Binder edits against the yeast protein FMP46

A tryptophan near the amino terminus, flanked by phenylalanine and leucine on a short helix, marks the binding site on the putative mitochondrial redox protein FMP46 of Saccharomyces. The binder is a helical miniprotein of 83 residues. All structures and outcomes here come from a prediction model, not from measurement, and real binding may differ.

Target sequence: MSFWKTLQRQPRTISLFTNDIASNIKSQKCLQLLKGDVSHRFDVEIANRFPTWDQLQYMRTSCPQGPVSLQRQIPKLDSVLKYKHTDPTFGMDLQKCVQRGLWNPKEALWVDWENKLVGNEPADIDKYIIQRK

Starting binder: SAVVERLLELMIEVYPDKARKNKDGLRAELAAMSPAERREVLREFPEQAARAVEVRRLRLGEFSKEQQRRLMRRIRAFAAEHQ

Folding the sequences together gives this model.
Amino acid sequence: MSFWKTLQRQPRTISLFTNDIASNIKSQKCLQLLKGDVSHRFDVEIANRFPTWDQLQYMRTSCPQGPVSLQRQIPKLDSVLKYKHTDPTFGMDLQKCVQRGLWNPKEALWVDWENKLVGNEPADIDKYIIQRK
Amino acid sequence: SAVVERLLELMIEVYPDKARKNKDGLRAELAAMSPAERREVLREFPEQAARAVEVRRLRLGEFSKEQQRRLMRRIRAFAAEHQ
Repeated sequence: MSFWKTLQRQPRTISLFTNDIASNIKSQKCLQLLKGDVSHRFDVEIANRFPTWDQLQYMRTSCPQGPVSLQRQIPKLDSVLKYKHTDPTFGMDLQKCVQRGLWNPKEALWVDWENKLVGNEPADIDKYIIQRK
Repeated sequence: SAVVERLLELMIEVYPDKARKNKDGLRAELAAMSPAERREVLREFPEQAARAVEVRRLRLGEFSKEQQRRLMRRIRAFAAEHQ
């Protein structure tokens, strides 16, 4: 197999943002759906840091369900959106964010970066990611 | 060759895991290419790199916007120089 052609393959990445996968039933259901079909053409990444400024802006402005999904996941989202882009909250460990009231530990947040999809619900993973070609 | 080595180093900057892991094989492949094949790689690489680096910046937070711009400038200049 050509090494150059192998480099050109860009795996589709689905990120699941969680402070603790083991204690979040909703996120566990999301992960189970994403991992349950070995024929899937994407990698699943467990992200344990608060979205970077760039990630947050991408989700908010380029993903149709981003604003609603972020509002459910991030208490005080309106305040966070006013922070300077260098604020240490961006990229902060999510357990620390939970302690500071900036992350809802009972909510799930998944992101399909390539297809610009963001959501909270496991059922939407099945509908928009698994059933999608 | 100097062109192959510089291209390889740029590929490692864009694809650090895969290109570094397969460095010797990739070098050998690039060195064995005809001039036409190499021109095709040089045509394809900047656009592929732009997409890969953007995903890495968004997914992994590995680049600032300025670092991304600097890398892409180097890649595009290199490709233009050797077309």

At the start, the binder's first three helices gather around target Phe3, Trp4 and Leu7. The end of its third helix and the following loop reach a second patch, formed by target Thr13, Asp54, Gln55, Tyr58 and Trp113. Every edit is made in the binder, and each variant is compared with the template, meaning the best design up to that point.

1. The first variant combines E54F, L58M and L60A. Binder Glu54 has no steady contact, and Leu60 only grazes the target. Leu58 packs against target Gln55, Tyr58 and Trp113, with a backbone hydrogen bond to Gln55. If we introduce these edits, the prediction is tighter binding, and all three enter the template. Met58 keeps the leucine's contacts, Ala60 makes none, and Phe54 settles against target Tyr58 and Trp113. Binder Val55 now meets target Thr13 and Glu114, while Arg59 leaves target Trp113 and pairs with Asp43. Covering aromatic rings with a phenylalanine plausibly helps, although no edit is isolated.

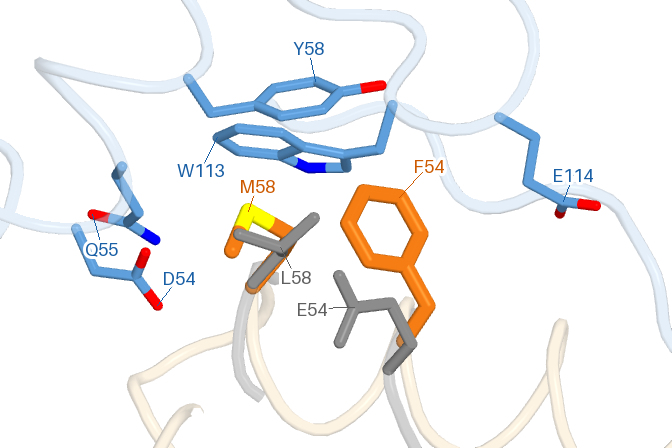
L58M and E54F near target Gln55, Tyr58 and Trp113, with old side chains gray, new ones orange and target residues blue. Each close-up shows one of several predicted models, with close polar atoms joined by dashes; only those that persist from model to model count as bonds in the text.

2. E44K and F45Q alter neighbors in the third helix. Binder Glu44 hydrogen-bonds to target Trp4 and Gln8, and Phe45 packs against that tryptophan. If both edits were made, predicted binding would be severely compromised, so the template stands. The model cannot place this variant with confidence. Lysine cannot accept a hydrogen bond from the indole NH, and glutamine offers less nonpolar cover, so either edit could be responsible.

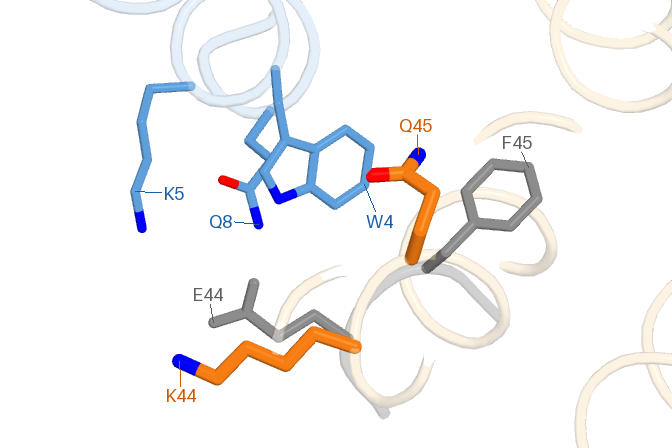
F45Q and E44K, laid onto the template's pose, beside target Trp4 and Gln8.

3. K18P replaces a second-helix lysine that lies against target Gln10 and hydrogen-bonds to it. Should it be adopted, the target is predicted to be held far more weakly, and it is dropped. Pro18 touches target Leu7, but binder Ala19 loses Leu7 and Leu26 loses Trp4. Proline lacks both the lysine's amine and a backbone NH, and may distort the helix.

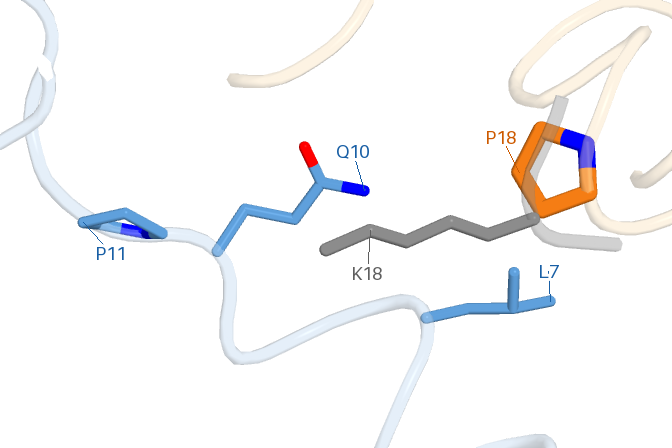
K18P beside target Leu7, Gln10 and Pro11.

4. A50D changes a third-helix alanine with no steady target contact. If we introduce it, we see much looser predicted binding, and the template is retained. Asp50 makes no steady contact either, yet the binder's second helix rearranges its contacts with target Phe3, Trp4 and Leu7. The cause appears indirect: aspartate is a poor helix former and may upset the binder's own packing.

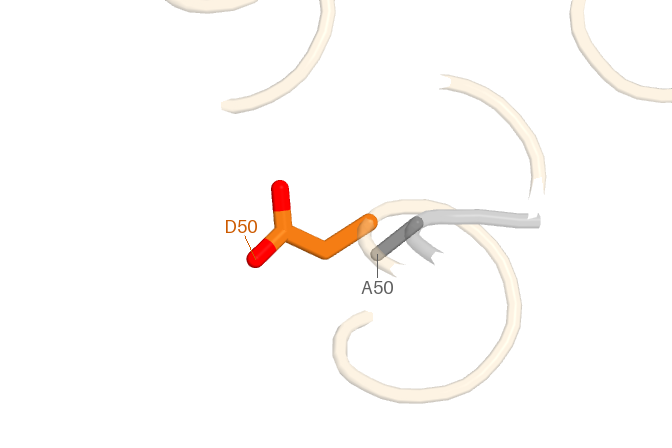
A50D, with no target residue close enough to be drawn.

5. M58F replaces the binder methionine resting on target Gln55, Tyr58 and Trp113. If this edit were made, binding would be expected to suffer greatly, and methionine stays. Phe58 preserves those contacts and adds target Asp54, but binder Val55 comes away from target Thr13. A rigid ring may fit less well than a flexible chain, displacing its neighbors despite touching more of the target.

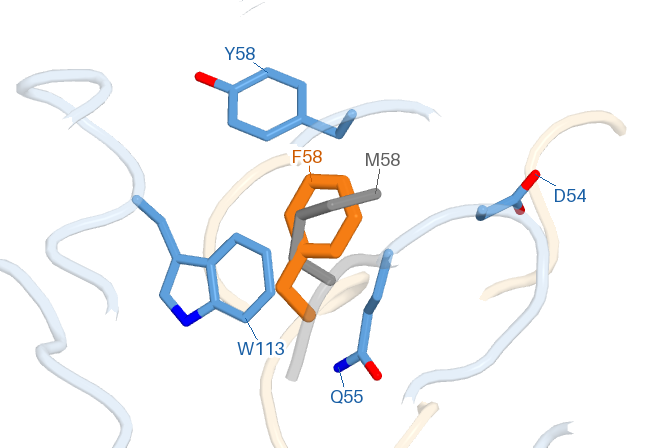
M58F among target Asp54, Gln55, Tyr58 and Trp113.

6. E44Q and F54E affect both patches. Binder Glu44 bonds to target Trp4 and Gln8, and Phe54 covers target Tyr58 and Trp113. Should the pair be adopted, the predicted hold on the target weakens sharply, and neither is kept. Gln44 bonds only to Gln8, Glu54 hardly reaches Tyr58, and binder Arg59 loses its salt bridge to target Asp43. The loss of the indole hydrogen bond, the aromatic packing or both could explain the result.

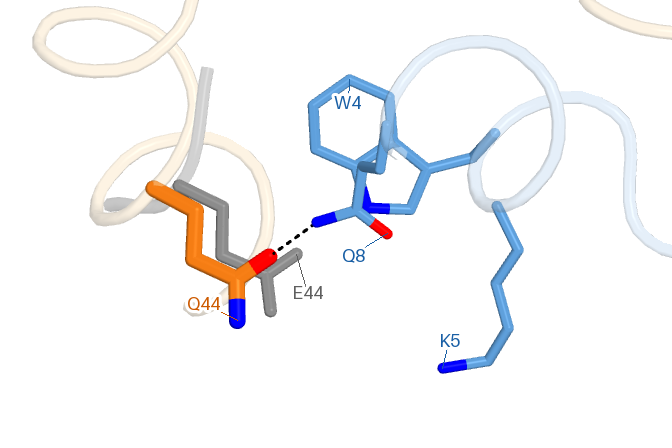
E44Q beside target Trp4, Lys5 and Gln8.

7. F45I exchanges the binder phenylalanine on target Trp4 for a branched aliphatic residue. If we introduce it, the model gives looser binding, so Phe45 remains. Ile45 still touches the tryptophan, but binder Leu26 loses target Phe3 and Trp4. The broad aromatic ring probably shapes this pocket in a way that hydrophobicity alone does not.

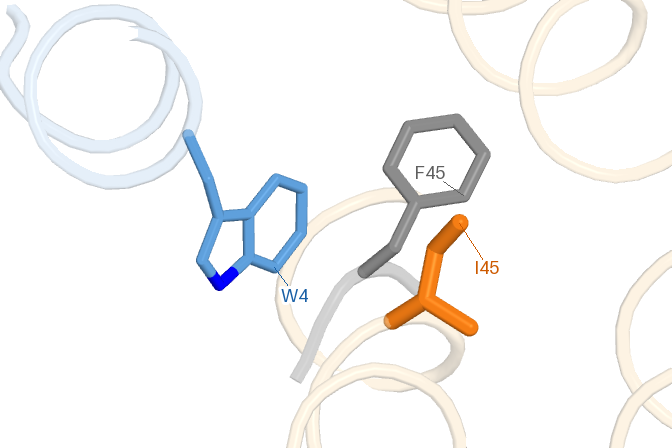
F45I against target Trp4.

8. E29T shortens a second-helix glutamate that hydrogen-bonds to target Ser2 and to the backbone of Phe3 and Trp4. If it were made, predicted binding would be compromised, and the template is unchanged. Thr29 only packs against target Phe3, and nearby contacts shift. The carboxylate probably caps the free NH groups at the start of the target helix, a role for which threonine seems too short.

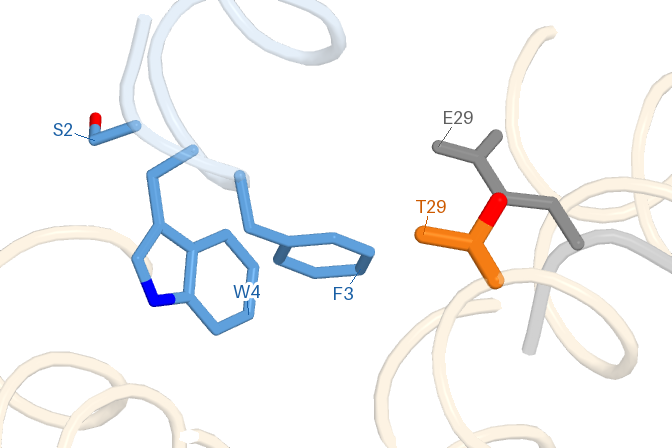
E29T near target Ser2, Phe3 and Trp4.

9. K23E and A52V lie in the second and third helices, where neither original residue has a steady target contact. Should they be adopted, the target is expected to be held more tightly, and both join the template. Glu23 remains clear of the target, while Val52 just brushes target Gln10. Such light contact does not explain the gain, and the two edits cannot be separated.

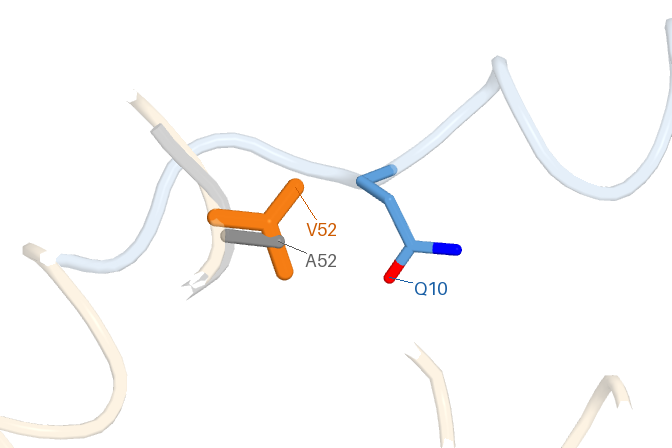
A52V near target Gln10.

10. V55K replaces the binder valine packed against target Thr13 and Glu114. If we introduce it, predicted binding loosens, and valine is retained. Lys55 only skims target Gln10, Pro11, Thr13 and Asp43, and binder Arg59 loses its salt bridge to Asp43. Although acidic residues are close, the position seems to suit compact nonpolar packing, and an added positive charge may disturb the arginine.

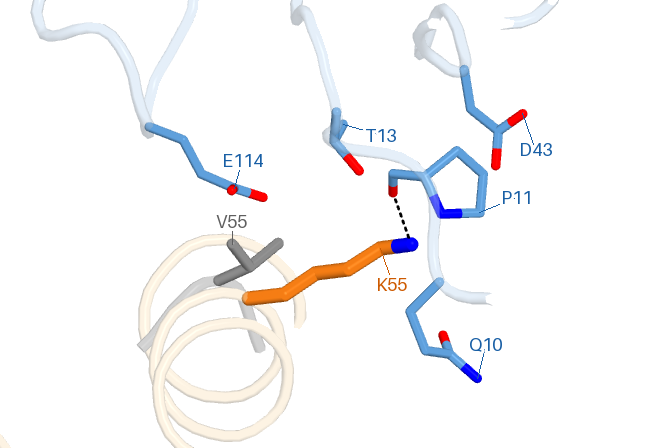
V55K among target Gln10, Thr13, Asp43 and Glu114.

11. A19E and R59Y are tested together. Binder Ala19 contacts target Leu7, while Arg59 lies on target Thr13 and Glu45 and pairs with Asp43. If both were made, modelled binding would be badly compromised, so neither advances. No reliable arrangement of the complex emerges. Glutamate brings charge toward a leucine, and tyrosine cannot form the salt bridge; either may contribute.

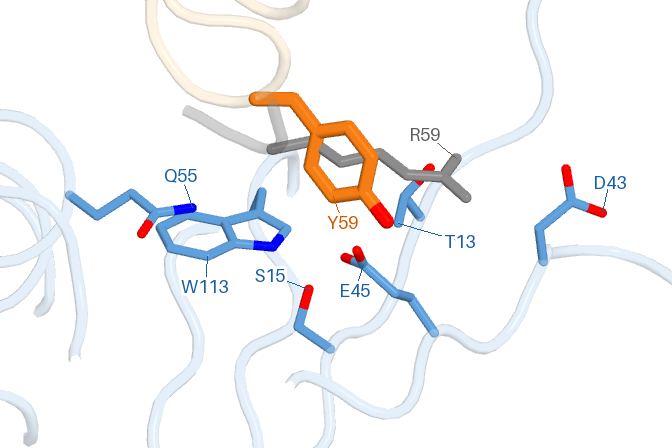
R59Y near target Thr13, Asp43 and Glu45.

12. P35E and K65L change residues of the third and fourth helices that lack steady target contacts. Should they be adopted, the target is predicted to be held about equally tightly, and the template is kept. Neither new side chain engages the target. A salt bridge appears between binder Arg51 and target Glu114, without evident net benefit.

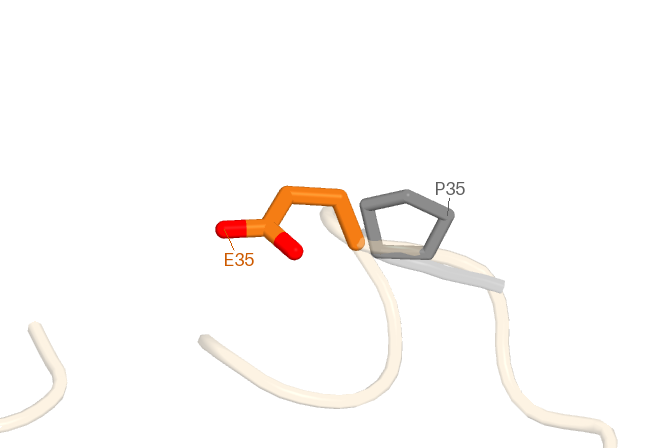
P35E, with no target residue near enough to be shown.

13. L26M, Q48I and M58L span the interface. Binder Leu26 touches target Phe3, Trp4 and Leu7, Gln48 bonds to the backbone of target Gln8, and Met58 rests on target Gln55, Tyr58 and Trp113. If we introduce all three, we see far looser predicted binding, and all are discarded. Met26 retains only Phe3, Ile48 presses against Trp4, Leu7 and Gln8, and Leu58 keeps the methionine's contacts while adding target Asp54. Binder Glu44 loses its hydrogen bond to Trp4. Crowding around the tryptophan is plausible, but no single edit can be blamed.

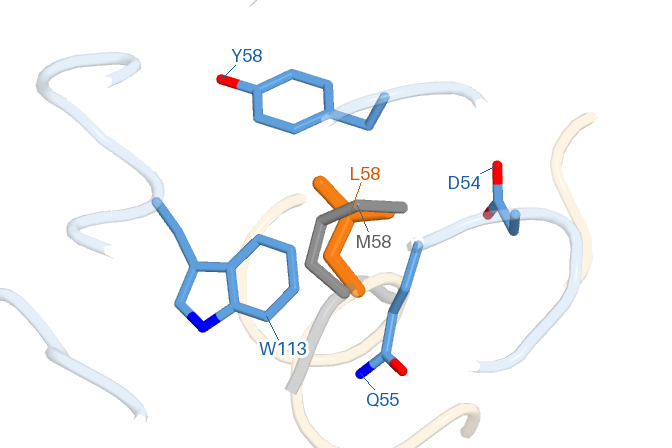
M58L among target Asp54, Gln55, Tyr58 and Trp113.

14. Y15R and E44N replace a loop tyrosine lying on target Leu7 and Gln10 and the glutamate bonded to target Trp4 and Gln8. If they were made, predicted binding would be greatly impaired, and the template stands. Arg15 makes only glancing contacts, and Asn44 touches Trp4 without either hydrogen bond. Asparagine is probably too short, though losing the ring over Leu7 may matter as much.

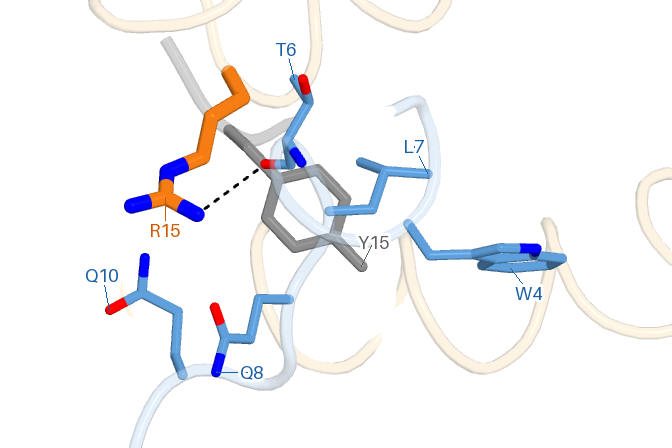
Y15R near target Thr6, Leu7, Gln8 and Gln10.

15. M58T puts a small polar residue where the binder's methionine meets target Gln55, Tyr58 and Trp113. Should it be adopted, the target is expected to be held much more weakly, so Met58 stays. The model finds no convincing placement. Threonine probably cannot span the aromatic surface; together with M58F, this suggests a need for both length and flexibility.

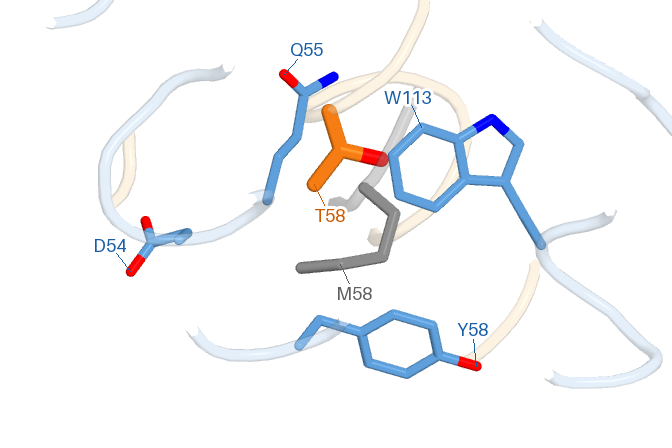
M58T near target Gln55, Tyr58 and Trp113.

16. Q48S shortens the third-helix glutamine that packs on target Gln8 and bonds to its backbone. If we introduce it, the prediction is tighter binding, and the variant becomes the template. Ser48 scarcely reaches Gln8. Binder Tyr15 gains target Trp4 and releases Gln10, while Leu26 loses Trp4. A smaller residue may give the target helix room to settle, consistent with the result for the variant containing Ile48.

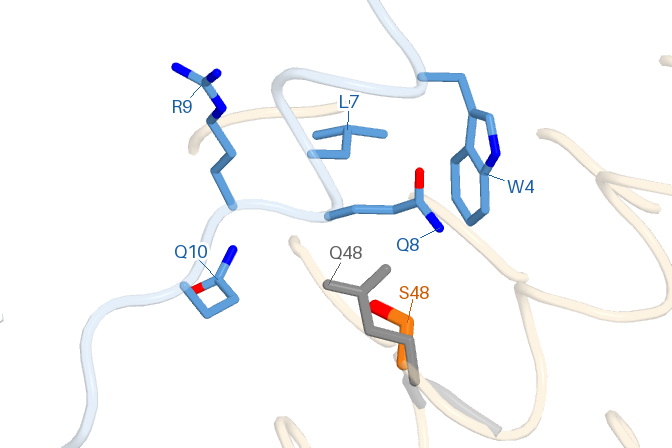
Q48S near target Trp4, Leu7 and Gln8.

17. R57Y replaces the third-helix arginine that forms a salt bridge with target Asp54. If it were made, binding would be expected to fall steeply, and arginine is kept. Tyr57 packs against the aspartate and hydrogen-bonds to it, but a neutral hydroxyl seems a poor substitute for the charge pair.

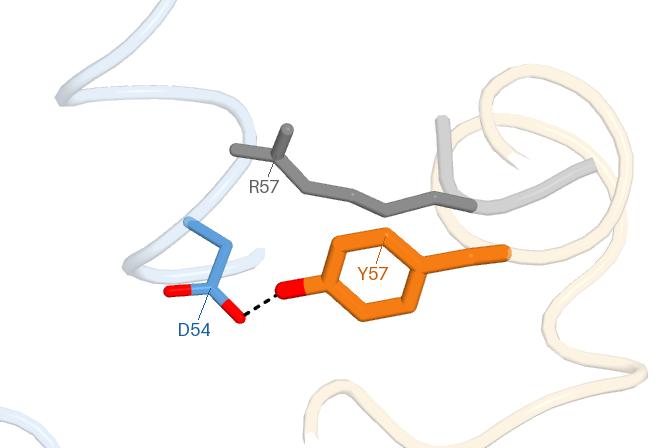
R57Y beside target Asp54.

18. A19K enlarges the binder alanine that touches target Leu7. Should it be adopted, the predicted hold on the target is far weaker, and the edit is dropped. Lys19 only grazes target Leu7 and Gln10. The position probably needs a small nonpolar side chain, which also fits the earlier variant containing A19E.

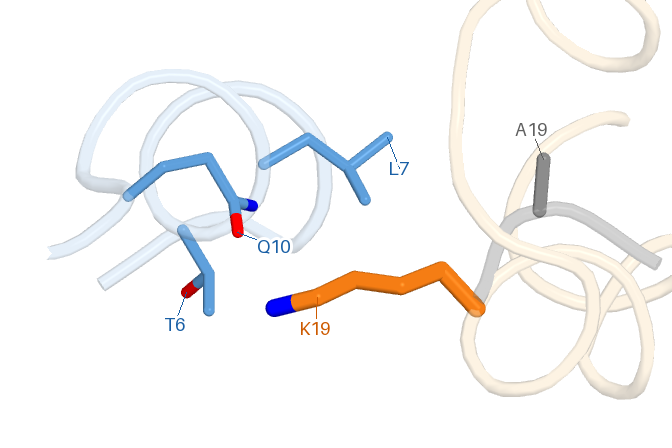
A19K near target Thr6, Leu7 and Gln10, with the old binder laid onto the new pose.

19. K18P is tested on the current template, where binder Lys18 packs against target Leu7 and bonds to the backbone of Arg9. If we introduce it, we again see much looser predicted binding, and lysine stays. This time the complex has no dependable pose. As before, a lost hydrogen bond and a disturbed helix are the likely causes.

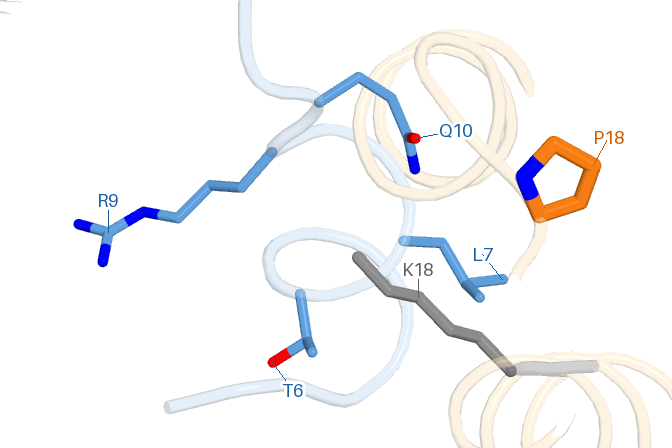
K18P, laid onto the template's pose, near target Leu7, Arg9 and Gln10.

The best design overall is variant 16, carrying K23E, Q48S, A52V, E54F, L58M and L60A. Its interface is modelled with confidence, and it is predicted to bind far better than the starting binder.

Final binder: SAVVERLLELMIEVYPDKARKNEDGLRAELAAMSPAERREVLREFPESAARVVFVRRMRAGEFSKEQQRRLMRRIRAFAAEHQ

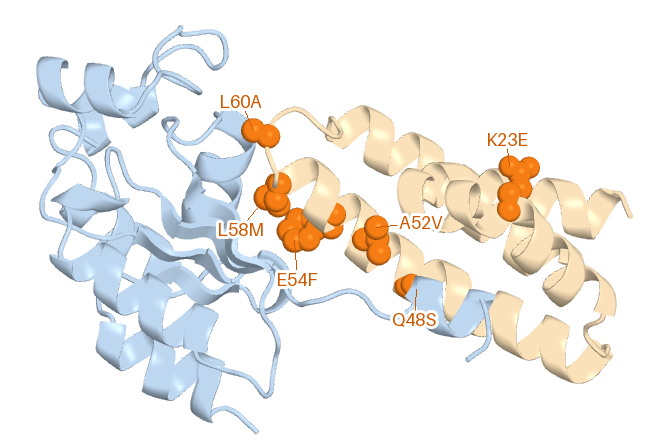
The whole final complex, with the target pale blue, the binder pale orange and side chains that differ from the start as orange spheres.

The predictions favor a binder that engages both patches. Around target Phe3, Trp4 and Leu7, they favor nonpolar cover from binder Met11, Tyr15, Leu26 and Val41, an aromatic ring at position 45, and small residues at 19 and 48. Binder Glu29 caps the target helix, and Lys18 bonds just beyond its far end. Binder Glu44 accepts the indole hydrogen bond, although it is only ever replaced alongside another edit.

At the second patch, the predictions favor a flexible methionine at binder position 58 and, less certainly, phenylalanine at 54, both against target Tyr58 and Trp113. Compact Val55 suits target Thr13 and Glu114, while binder Arg57 and Arg59 pair with target Asp54 and Asp43, respectively. The changes to avoid are proline at binder position 18, charge at 19, 50 or 55, a ring or a short polar residue at 58, and loss of the helix cap or the arginine salt bridges.